Side-chain changes in an antibody Fv against a TrmB N-terminal domain-containing protein

Target sequence: MDLSTSVDFWSELDADVLRCLVERHGEMTPAEIGRDLGISEGAVCSILGMLVEAGRVRICSVEGIV

Starting design: VH: EVQLQQSGPELEKPGASVKISCKASGYTFTDYFMNWVKQSNGKSLEWIGNIDPDDGRTSYNQKFKGRATLTVDKSSSTAYMQLKSLTSEDSAVYYCARIDLLYGRFDYWGQGTTLTVSS VL: DIQMTQSPASLSASVGETVTITCRASKNVGSFLAWYQQKQGKSPQLLVYNTNSLFEGVPSRFSGSGSGTQFSLKINSLQPEDFGSYYCQHTLYYRSTFGGGTKLEIK

In silico complex, binder last:
Amino acid sequence: MDLSTSVDFWSELDADVLRCLVERHGEMTPAEIGRDLGISEGAVCSILGMLVEAGRVRICSVEGIV
Amino acid sequence: EVQLQQSGPELEKPGASVKISCKASGYTFTDYFMNWVKQSNGKSLEWIGNIDPDDGRTSYNQKFKGRATLTVDKSSSTAYMQLKSLTSEDSAVYYCARIDLLYGRFDYWGQGTTLTVSS
Amino acid sequence: DIQMTQSPASLSASVGETVTITCRASKNVGSFLAWYQQKQGKSPQLLVYNTNSLFEGVPSRFSGSGSGTQFSLKINSLQPEDFGSYYCQHTLYYRSTFGGGTKLEIK
């Protein structure tokens, strides 16, 4: 897949995710972000992964489920 | 076992309103959005809208805005779709389907409710 | 809204053949694409989600592929119980749209 040709559409979603986090002034779960933005939680997780790599988002906690 | 049980067939006249129910069982009702889908002529699938049963928040396809109203009753785990100002073009099968929020998929569907609108 | 264009609209094939149905999205939906099967007189049932993941109980002769805007559902070694209608659906937004459907008939 050529991600460079799709960046404009997903760059709007990236911005929406960042805005959601900034406006909340706190930590949010992917589920909360997805509900607020009306997008699937899996898509939120993909966007967050890219934002973490770009240094724009920090992961505060994770939990392993056994 | 997850089940979505819809109310029975409806026969209505143009200009009337109808309210179709969808009773959920086998899962936590408030954990999944409930969606409504119209199927015309046994082929076309059209998303009508969804409702978050936890807080009642709705989203609608623009084609149905103002005519469709989605509600829930948490105590009975039942979702409702009301459609008003009926025309013959509203004759169709209507489905409820829950959405898996992680993948956005419609993993379970009701059996369908046939609506016939005729003069 | 994201438009889903599905082809072909109808398809005839014999038991044992392999068939492929395609779906195009008007915008990039990543991997968020599902396929549904609807047998005559029944509600749709989920077959494939997230492009290529089989839902519980779906036979391995079904497979999905694609990404972005172009997707396919492949049915290997077609069985009599596979005929019916098939629909694609983007699953990126909860506000969802469906392809126009493909009616699969057994010759």
């Amino acid at each position: 897949m050529d991600l460079s040709t799709s960046v404009d559409f997903w760059s709007e979603l990236d911005a929406d995710v960042l805005r959601c986090l900034v406006e909340r002034h706190g930590e949010m779960t992917p589920a909360e972000i997805g509900r607020d933005l009306g997008i699937s939680e899996g898509a939120v997780c993909s966007i967050l992964g890219m934002l973490v790599e770009a240094g724009r988002v920090r992961i505060c906690s994770v939990e392993g489920i056994v | 076992e997850v089940q979505l049980q819809q109310s029975g067939p409806e026969l209505e006249k143009p200009g009337a309103s109808v309210k179709i129910s969808c009773k959920a069982s086998g899962y936590t009702f408030t954990d999944y959005f409930m969606n409504w889908v119209k199927q015309s002529n046994g082929k076309s699938l059209e998303w009508i809208g969804n409702i978050d049963p936890d807080d009642g928040r709705t989203s609608y396809n623009q084609k149905f805005k103002g005519r469709a109203t989605l509600t829930v009753d948490k105590s009975s785990s039942t979702a409702y779709m009301q459609l008003k100002s009926l025309t013959s073009e509203d004759s169709a099968v209507y489905y409820c389907a829950r959405i898996d929020l992680l993948y956005g998929r419609f993993d379970y569907w009701g059996q369908g409710t046939t609506l016939t609108v005729s003069s | 809204d994201i438009q889903m264009t599905q082809s072909p609209a109808s398809l005839s094939a014999s038991v044992g053949e392999t068939v492929t149905i395609t779906c195009r999205a008007s915008k990039n939906v990543g991997s968020f694409l599902a396929w549904y099967q609807q047998k005559q007189g029944k509600s749709p049932q989920l077959l494939v989600y997230n492009t290529n993941s089989l839902f519980e109980g779906v036979p391995s002769r079904f497979s999905g592929s694609g990404s972005g805007t172009q997707f396919s559902l492949k049915i290997n070694s077609l069985q009599p119980e596979d005929f019916g209608s098939y629909y694609c659906q983007h699953t990126l937004y909860y506000r969802s749209t469906f392809g126009g459907g493909t009616k699969l008939e057994i010759k």

The target was a transcription regulator TrmB N-terminal domain-containing protein from Bacteria candidate phyla, and the sequence may represent one domain of it. Numbering is sequential along each chain, without an antibody numbering scheme. Binder residues are marked VH or VL, and all others belong to the target. Nothing was measured experimentally: every structure and binding effect is a computational prediction.

The site comprised helical residues W10 and L13, helical R35, the loop G38 to S40, and the helical stretch E41 to A43. In the starting model, VH F33, D52 and R57 gathered around R35, with D52 forming a salt bridge. VH L101 and L102 made main-chain hydrogen bonds to E41 and G42. VL N28, F32 and L92 met W10, while VL Y93 and Y94 lay along the loop.

1. Predicted binding to the target after VL L92G was reduced. The leucine, in CDR-L3, had rested against W10 and L13 while its backbone bonded to that of S40. The mutant could not be placed reliably on the target. Glycine removes the hydrophobic side chain and frees the backbone, so it may have cost both kinds of contact. The starting design was kept.

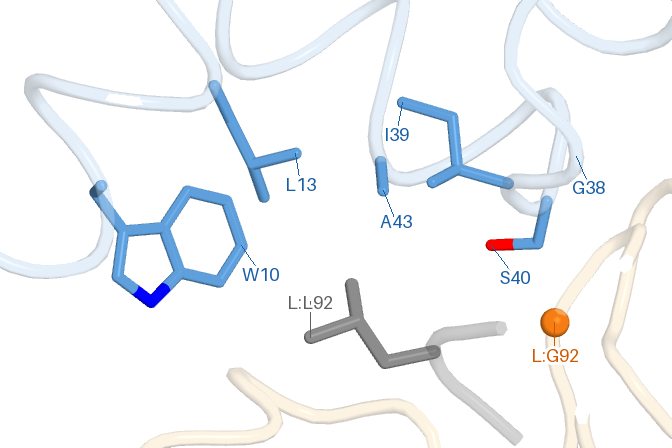
VL L92G overlaid on the earlier pose near W10, L13 and S40, with the old side chain gray, the new residue orange and target residues blue. In every panel, a dashed line is a polar contact in that particular model; the text goes by what most predictions agree on, which may be fewer bonds.

2. The modelled grip of the VH L102V/VL F32Y mutant loosened. VH L102, in CDR-H3, had leaned on E41, and VL F32, in CDR-L1, had covered W10, G42 and A43. No dependable pose emerged. Valine has less reach than leucine, and tyrosine brings a hydroxyl to a largely nonpolar patch. Either could have been responsible, and neither was retained.

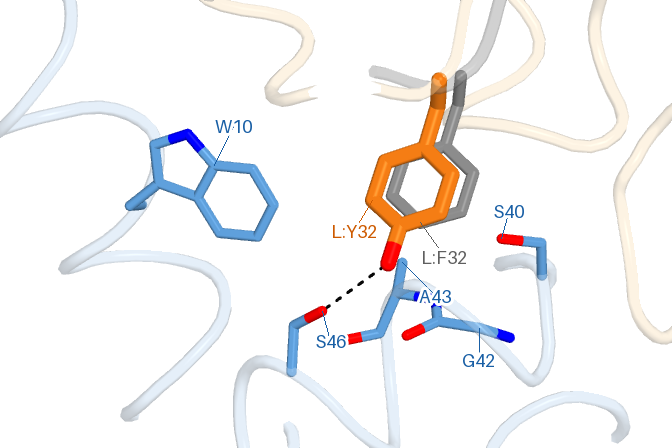
VL F32Y beside target W10, G42 and A43.

3. What VH R57Y did, basically, was reduce predicted binding. This CDR-H2 arginine had made a hydrogen bond to the backbone of R35, and the mutant's position on the target was uncertain. A long, flexible hydrogen-bond donor probably reached that backbone more easily than a rigid ring could. Arginine stayed.

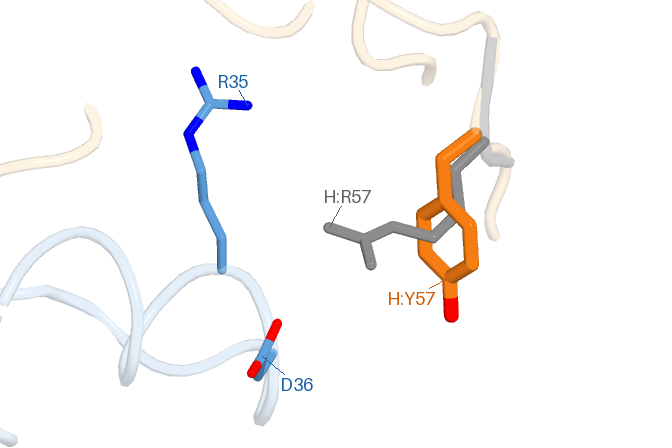
VH R57Y superimposed on the earlier pose, with target R35 and D36.

4. VL L92W seemed to leave computed affinity lower. The leucine's contacts with W10, L13 and S40 gave way to a model with no trustworthy arrangement. Taken with the glycine mutant, this suggested a space that needed filling but could not take a bulky indole. The change was dropped.

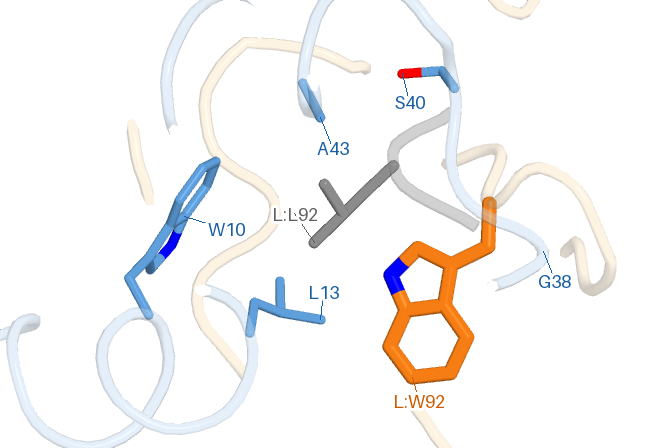
VL L92W placed on the earlier pose among target W10, L13 and S40.

5. Compared with the best design so far, VL N28Y was computed to be negative for binding. The asparagine, in CDR-L1, had touched W10 and hydrogen-bonded to it through its own backbone. No convincing pose was found with tyrosine. Although that backbone bond remained chemically possible, the larger ring may have disturbed the approach to W10. The starting design still stood.

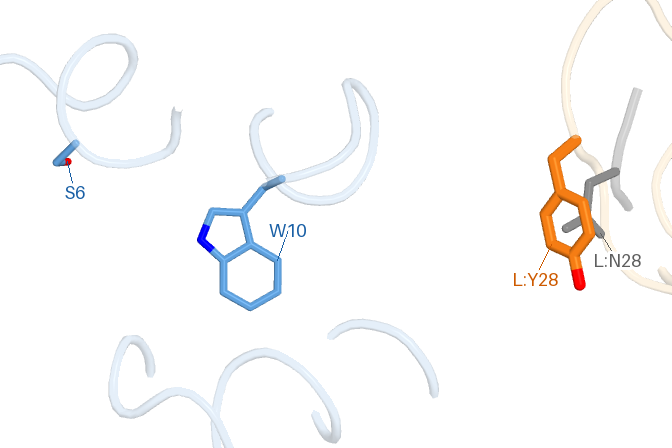
VL N28Y next to target S6 and W10.

6. Predicted binding after VH R57D/VL Y94T fell. VH R57 had bonded to the R35 backbone. VL Y94, in CDR-L3, had lain across G38, I39 and S40, with hydrogen bonds to the backbones of G38 and I39. The mutant had no well-defined pose. Aspartate lacks arginine's reach and donor groups, and threonine covers far less surface than tyrosine, but their effects could not be separated. Both were discarded.

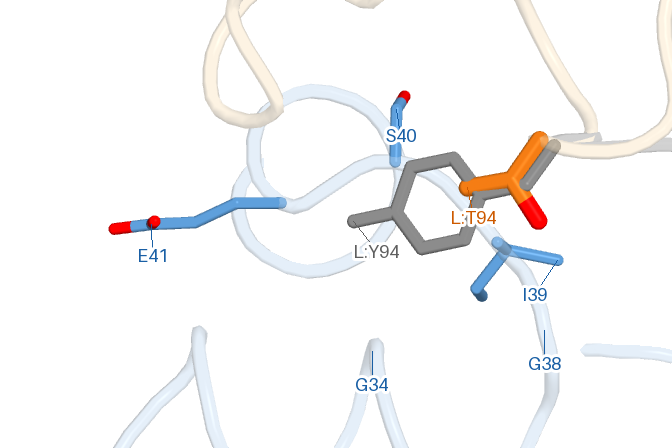
VL Y94T alongside target G38, I39, S40 and E41.

7. The predicted grip of the VH L102F/VL Y93M mutant tightened. VH F102 kept the leucine's contact with E41 and its main-chain bond to G42, and now also lay against G42. Glycine has no side chain, so it leaves room for a flat ring to approach the helix. VL Y93 had contacted L13 and I39, whereas methionine only grazed F9, G38 and I39. Elsewhere, VL I2 and L92 gained contact with F9, and the VL L92 backbone made a further bond to S40. This mutant alone could not apportion the credit. It became the best design so far.

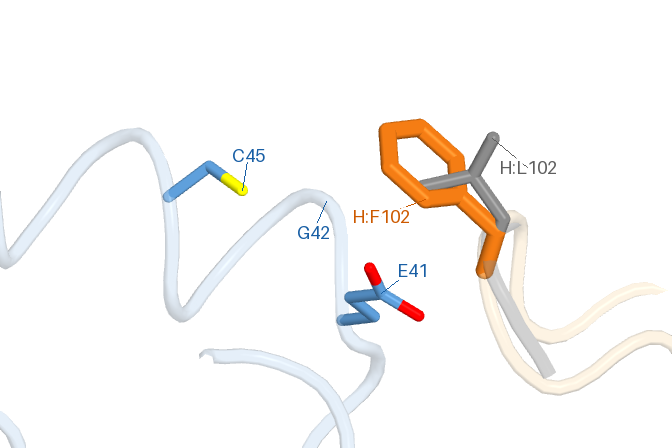
VH L102F beside target E41, G42 and C45.

8. The effect of VH F102L was to reduce predicted binding sharply. This restored leucine while keeping VL M93, and the well-defined pose with the ring against E41 and G42 was lost. A reversion isolates one residue: in this background the phenylalanine mattered greatly, plausibly because it covered the helix more fully than the aliphatic side chains tried there. VH F102 was retained.

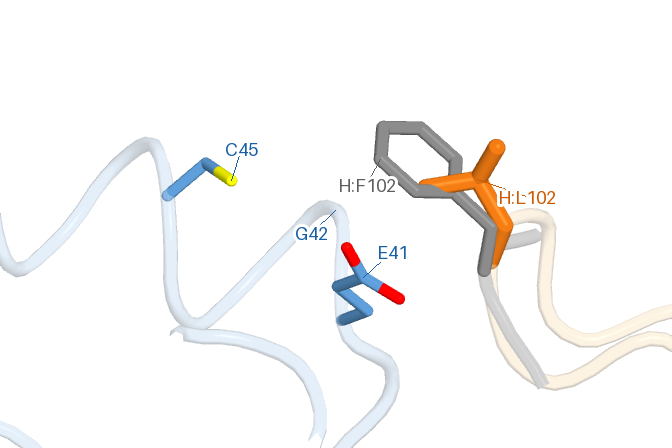
VH F102L overlaid on the earlier pose near target E41, G42 and C45.

9. VL S96V appeared to leave modelled affinity higher. Neither serine nor valine at this CDR-L3 position made steady contact with the target. However, VL M93 now reached L13, and VL Y94 gained a hydrogen bond to the E41 backbone. The effect was presumably indirect, with the β-branched valine perhaps settling the loop that carried both residues. The change was carried forward.

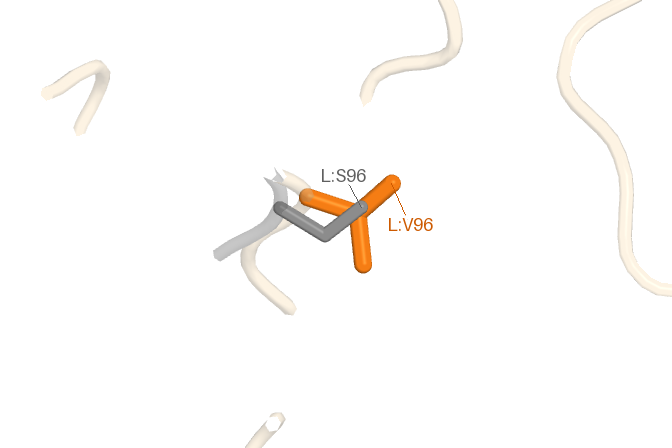
VL S96V, with no target residue close enough to be drawn.

10. Against the best design so far, VL F32N/L92F was computed to be strongly negative for binding. VL F32 had covered W10, G42 and A43, and VL L92 had fitted against F9, W10 and L13 while bonding to S40. The complex could no longer be modelled with confidence. Both changes altered the hydrophobic surface facing W10, one shrinking it and the other enlarging it, so neither could be blamed alone. Neither was kept.

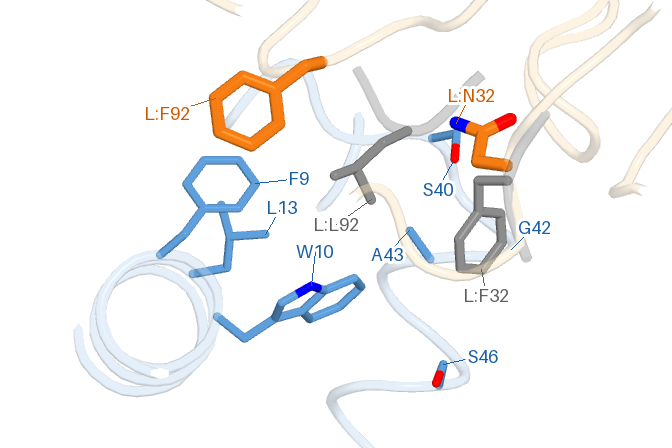
VL F32N/L92F laid onto the earlier pose, with target F9, W10, L13, G42 and A43.

11. Predicted binding after VH D54R improved. The aspartate, in CDR-H2, had only brushed R35. Arginine lay against it, bringing like charges close, while VL M93 lost its contact with L13. Simple charge matching did not explain this outcome. Arginines can stack, and the nearby VH D52 may have offset the repulsion, but that was only an inference. The mutant became the best design so far.

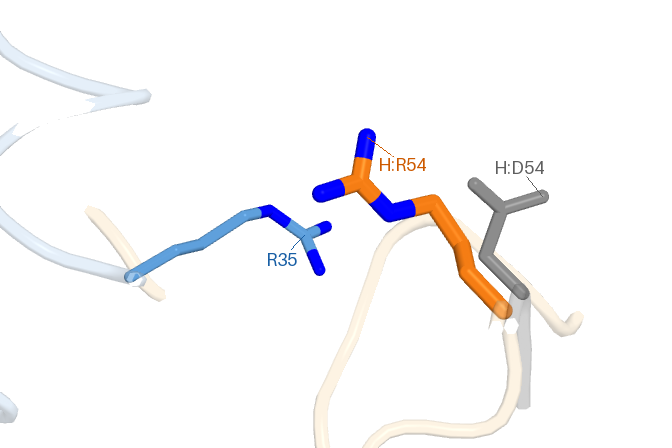
VH D54R beside target R35.

12. The computed grip of the VL G30N mutant loosened. Glycine in CDR-L1 had scarcely met W10, whereas asparagine sat against it. The contacts therefore did not account for the loss, and an added contact was no guarantee of a better design. The loop may have depended on glycine's backbone freedom. Glycine was kept.

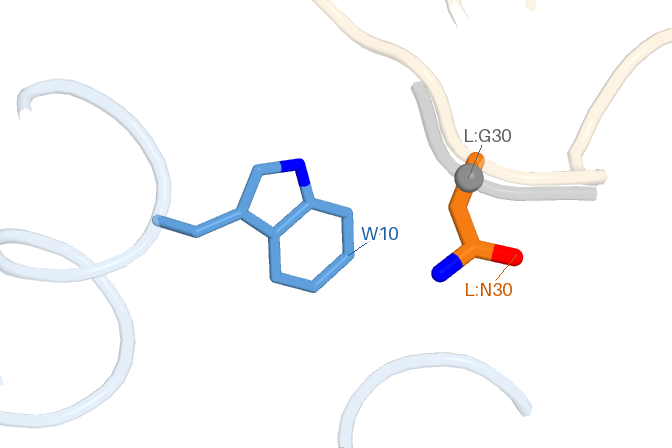
VL G30N next to target W10.

13. What VH T30Y/F33E did was greatly reduce predicted binding. Both positions were in CDR-H1, where VH T30 had been at the fringe of R35 and VH F33 had pressed against it. The mutant had no reliable pose. An aromatic face can support an arginine side chain, and glutamate may have been a poor substitute despite its complementary charge. The new tyrosine could also have interfered. The pair was dropped.

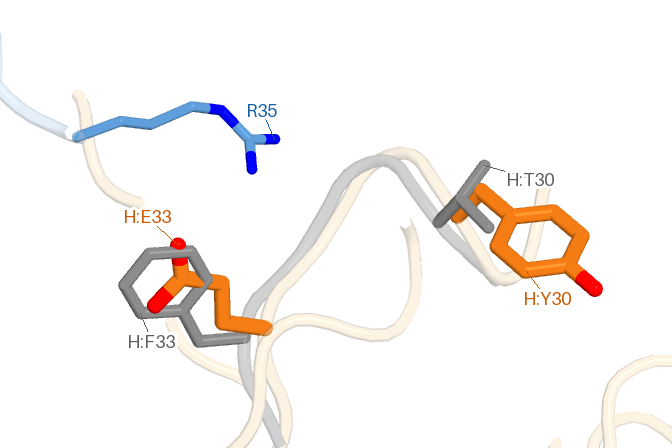
VH T30Y/F33E superimposed on the earlier pose near target R35.

14. VH G56D seemed to leave predicted affinity about where it was. This CDR-H2 position had no steady target contact before or after the change. The added carboxylate apparently found no partner on the target and did little harm. It was not carried forward.

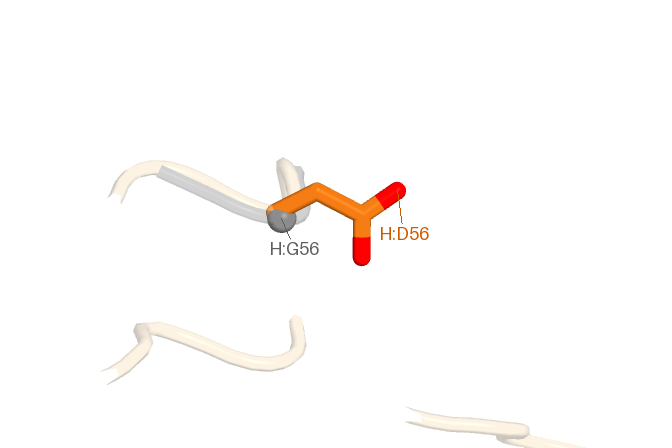
VH G56D, with no target residue near enough to be shown.

15. Relative to the best design so far, VH D31Q/VL L92Y was computed to be strongly negative for binding. VH D31, in CDR-H1, had made only glancing contact with R35, whereas VL L92 had engaged F9, W10, L13 and S40. The mutant's placement was unresolved. Crowding by tyrosine would fit the other aromatic results at VL 92, although a contribution from VH D31Q could not be excluded. Both changes were rejected.

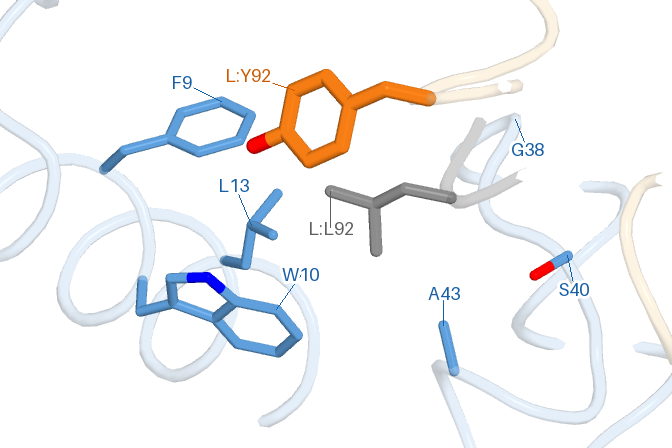
VL L92Y placed on the earlier pose among target F9, W10, L13 and S40.

The best design overall was mutant 11, carrying VH D54R/L102F and VL Y93M/S96V. It was predicted to bind far better than the starting design, and its interface was modelled with confidence.

Final design: VH: EVQLQQSGPELEKPGASVKISCKASGYTFTDYFMNWVKQSNGKSLEWIGNIDPRDGRTSYNQKFKGRATLTVDKSSSTAYMQLKSLTSEDSAVYYCARIDLFYGRFDYWGQGTTLTVSS VL: DIQMTQSPASLSASVGETVTITCRASKNVGSFLAWYQQKQGKSPQLLVYNTNSLFEGVPSRFSGSGSGTQFSLKINSLQPEDFGSYYCQHTLMYRVTFGGGTKLEIK

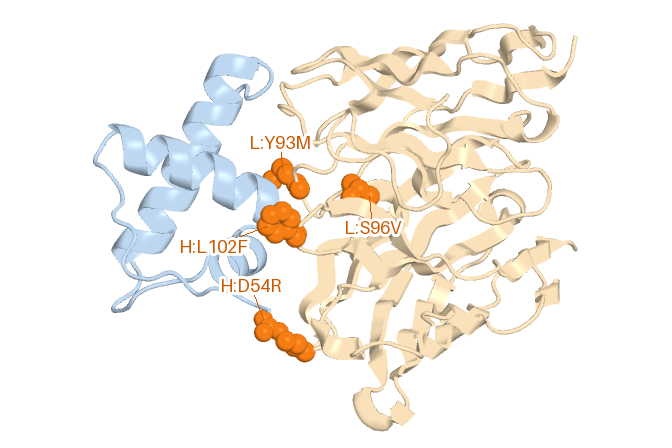
The whole final complex, with the target pale blue, the binder pale orange and the side chains that differ from the start as orange spheres.

Around F9, W10 and L13, the predictions favored a fitted, largely hydrophobic surface: leucine at VL 92 and phenylalanine at VL 32, bordered by asparagine at VL 28 and glycine at VL 30. In the final model, VL I2, K27 and M93 also met F9. Along G38 to G42, they favored main-chain hydrogen bonds from both CDR3 loops, with tyrosine at VL 94, phenylalanine at VH 102 and valine in an indirect role at VL 96. Around R35, they favored an aromatic ring at VH 33, the salt bridge from VH D52, and arginines at VH 54 and 57. Support for VL F32, VL Y94 and VH F33 was less direct, since each was changed only as part of a pair.

The predictions argued against glycine or aromatic residues at VL 92, smaller aliphatic residues at VH 102, added bulk at VL 28 or 30, and tyrosine at VH 57. They also cautioned against choosing residues near R35 by charge alone.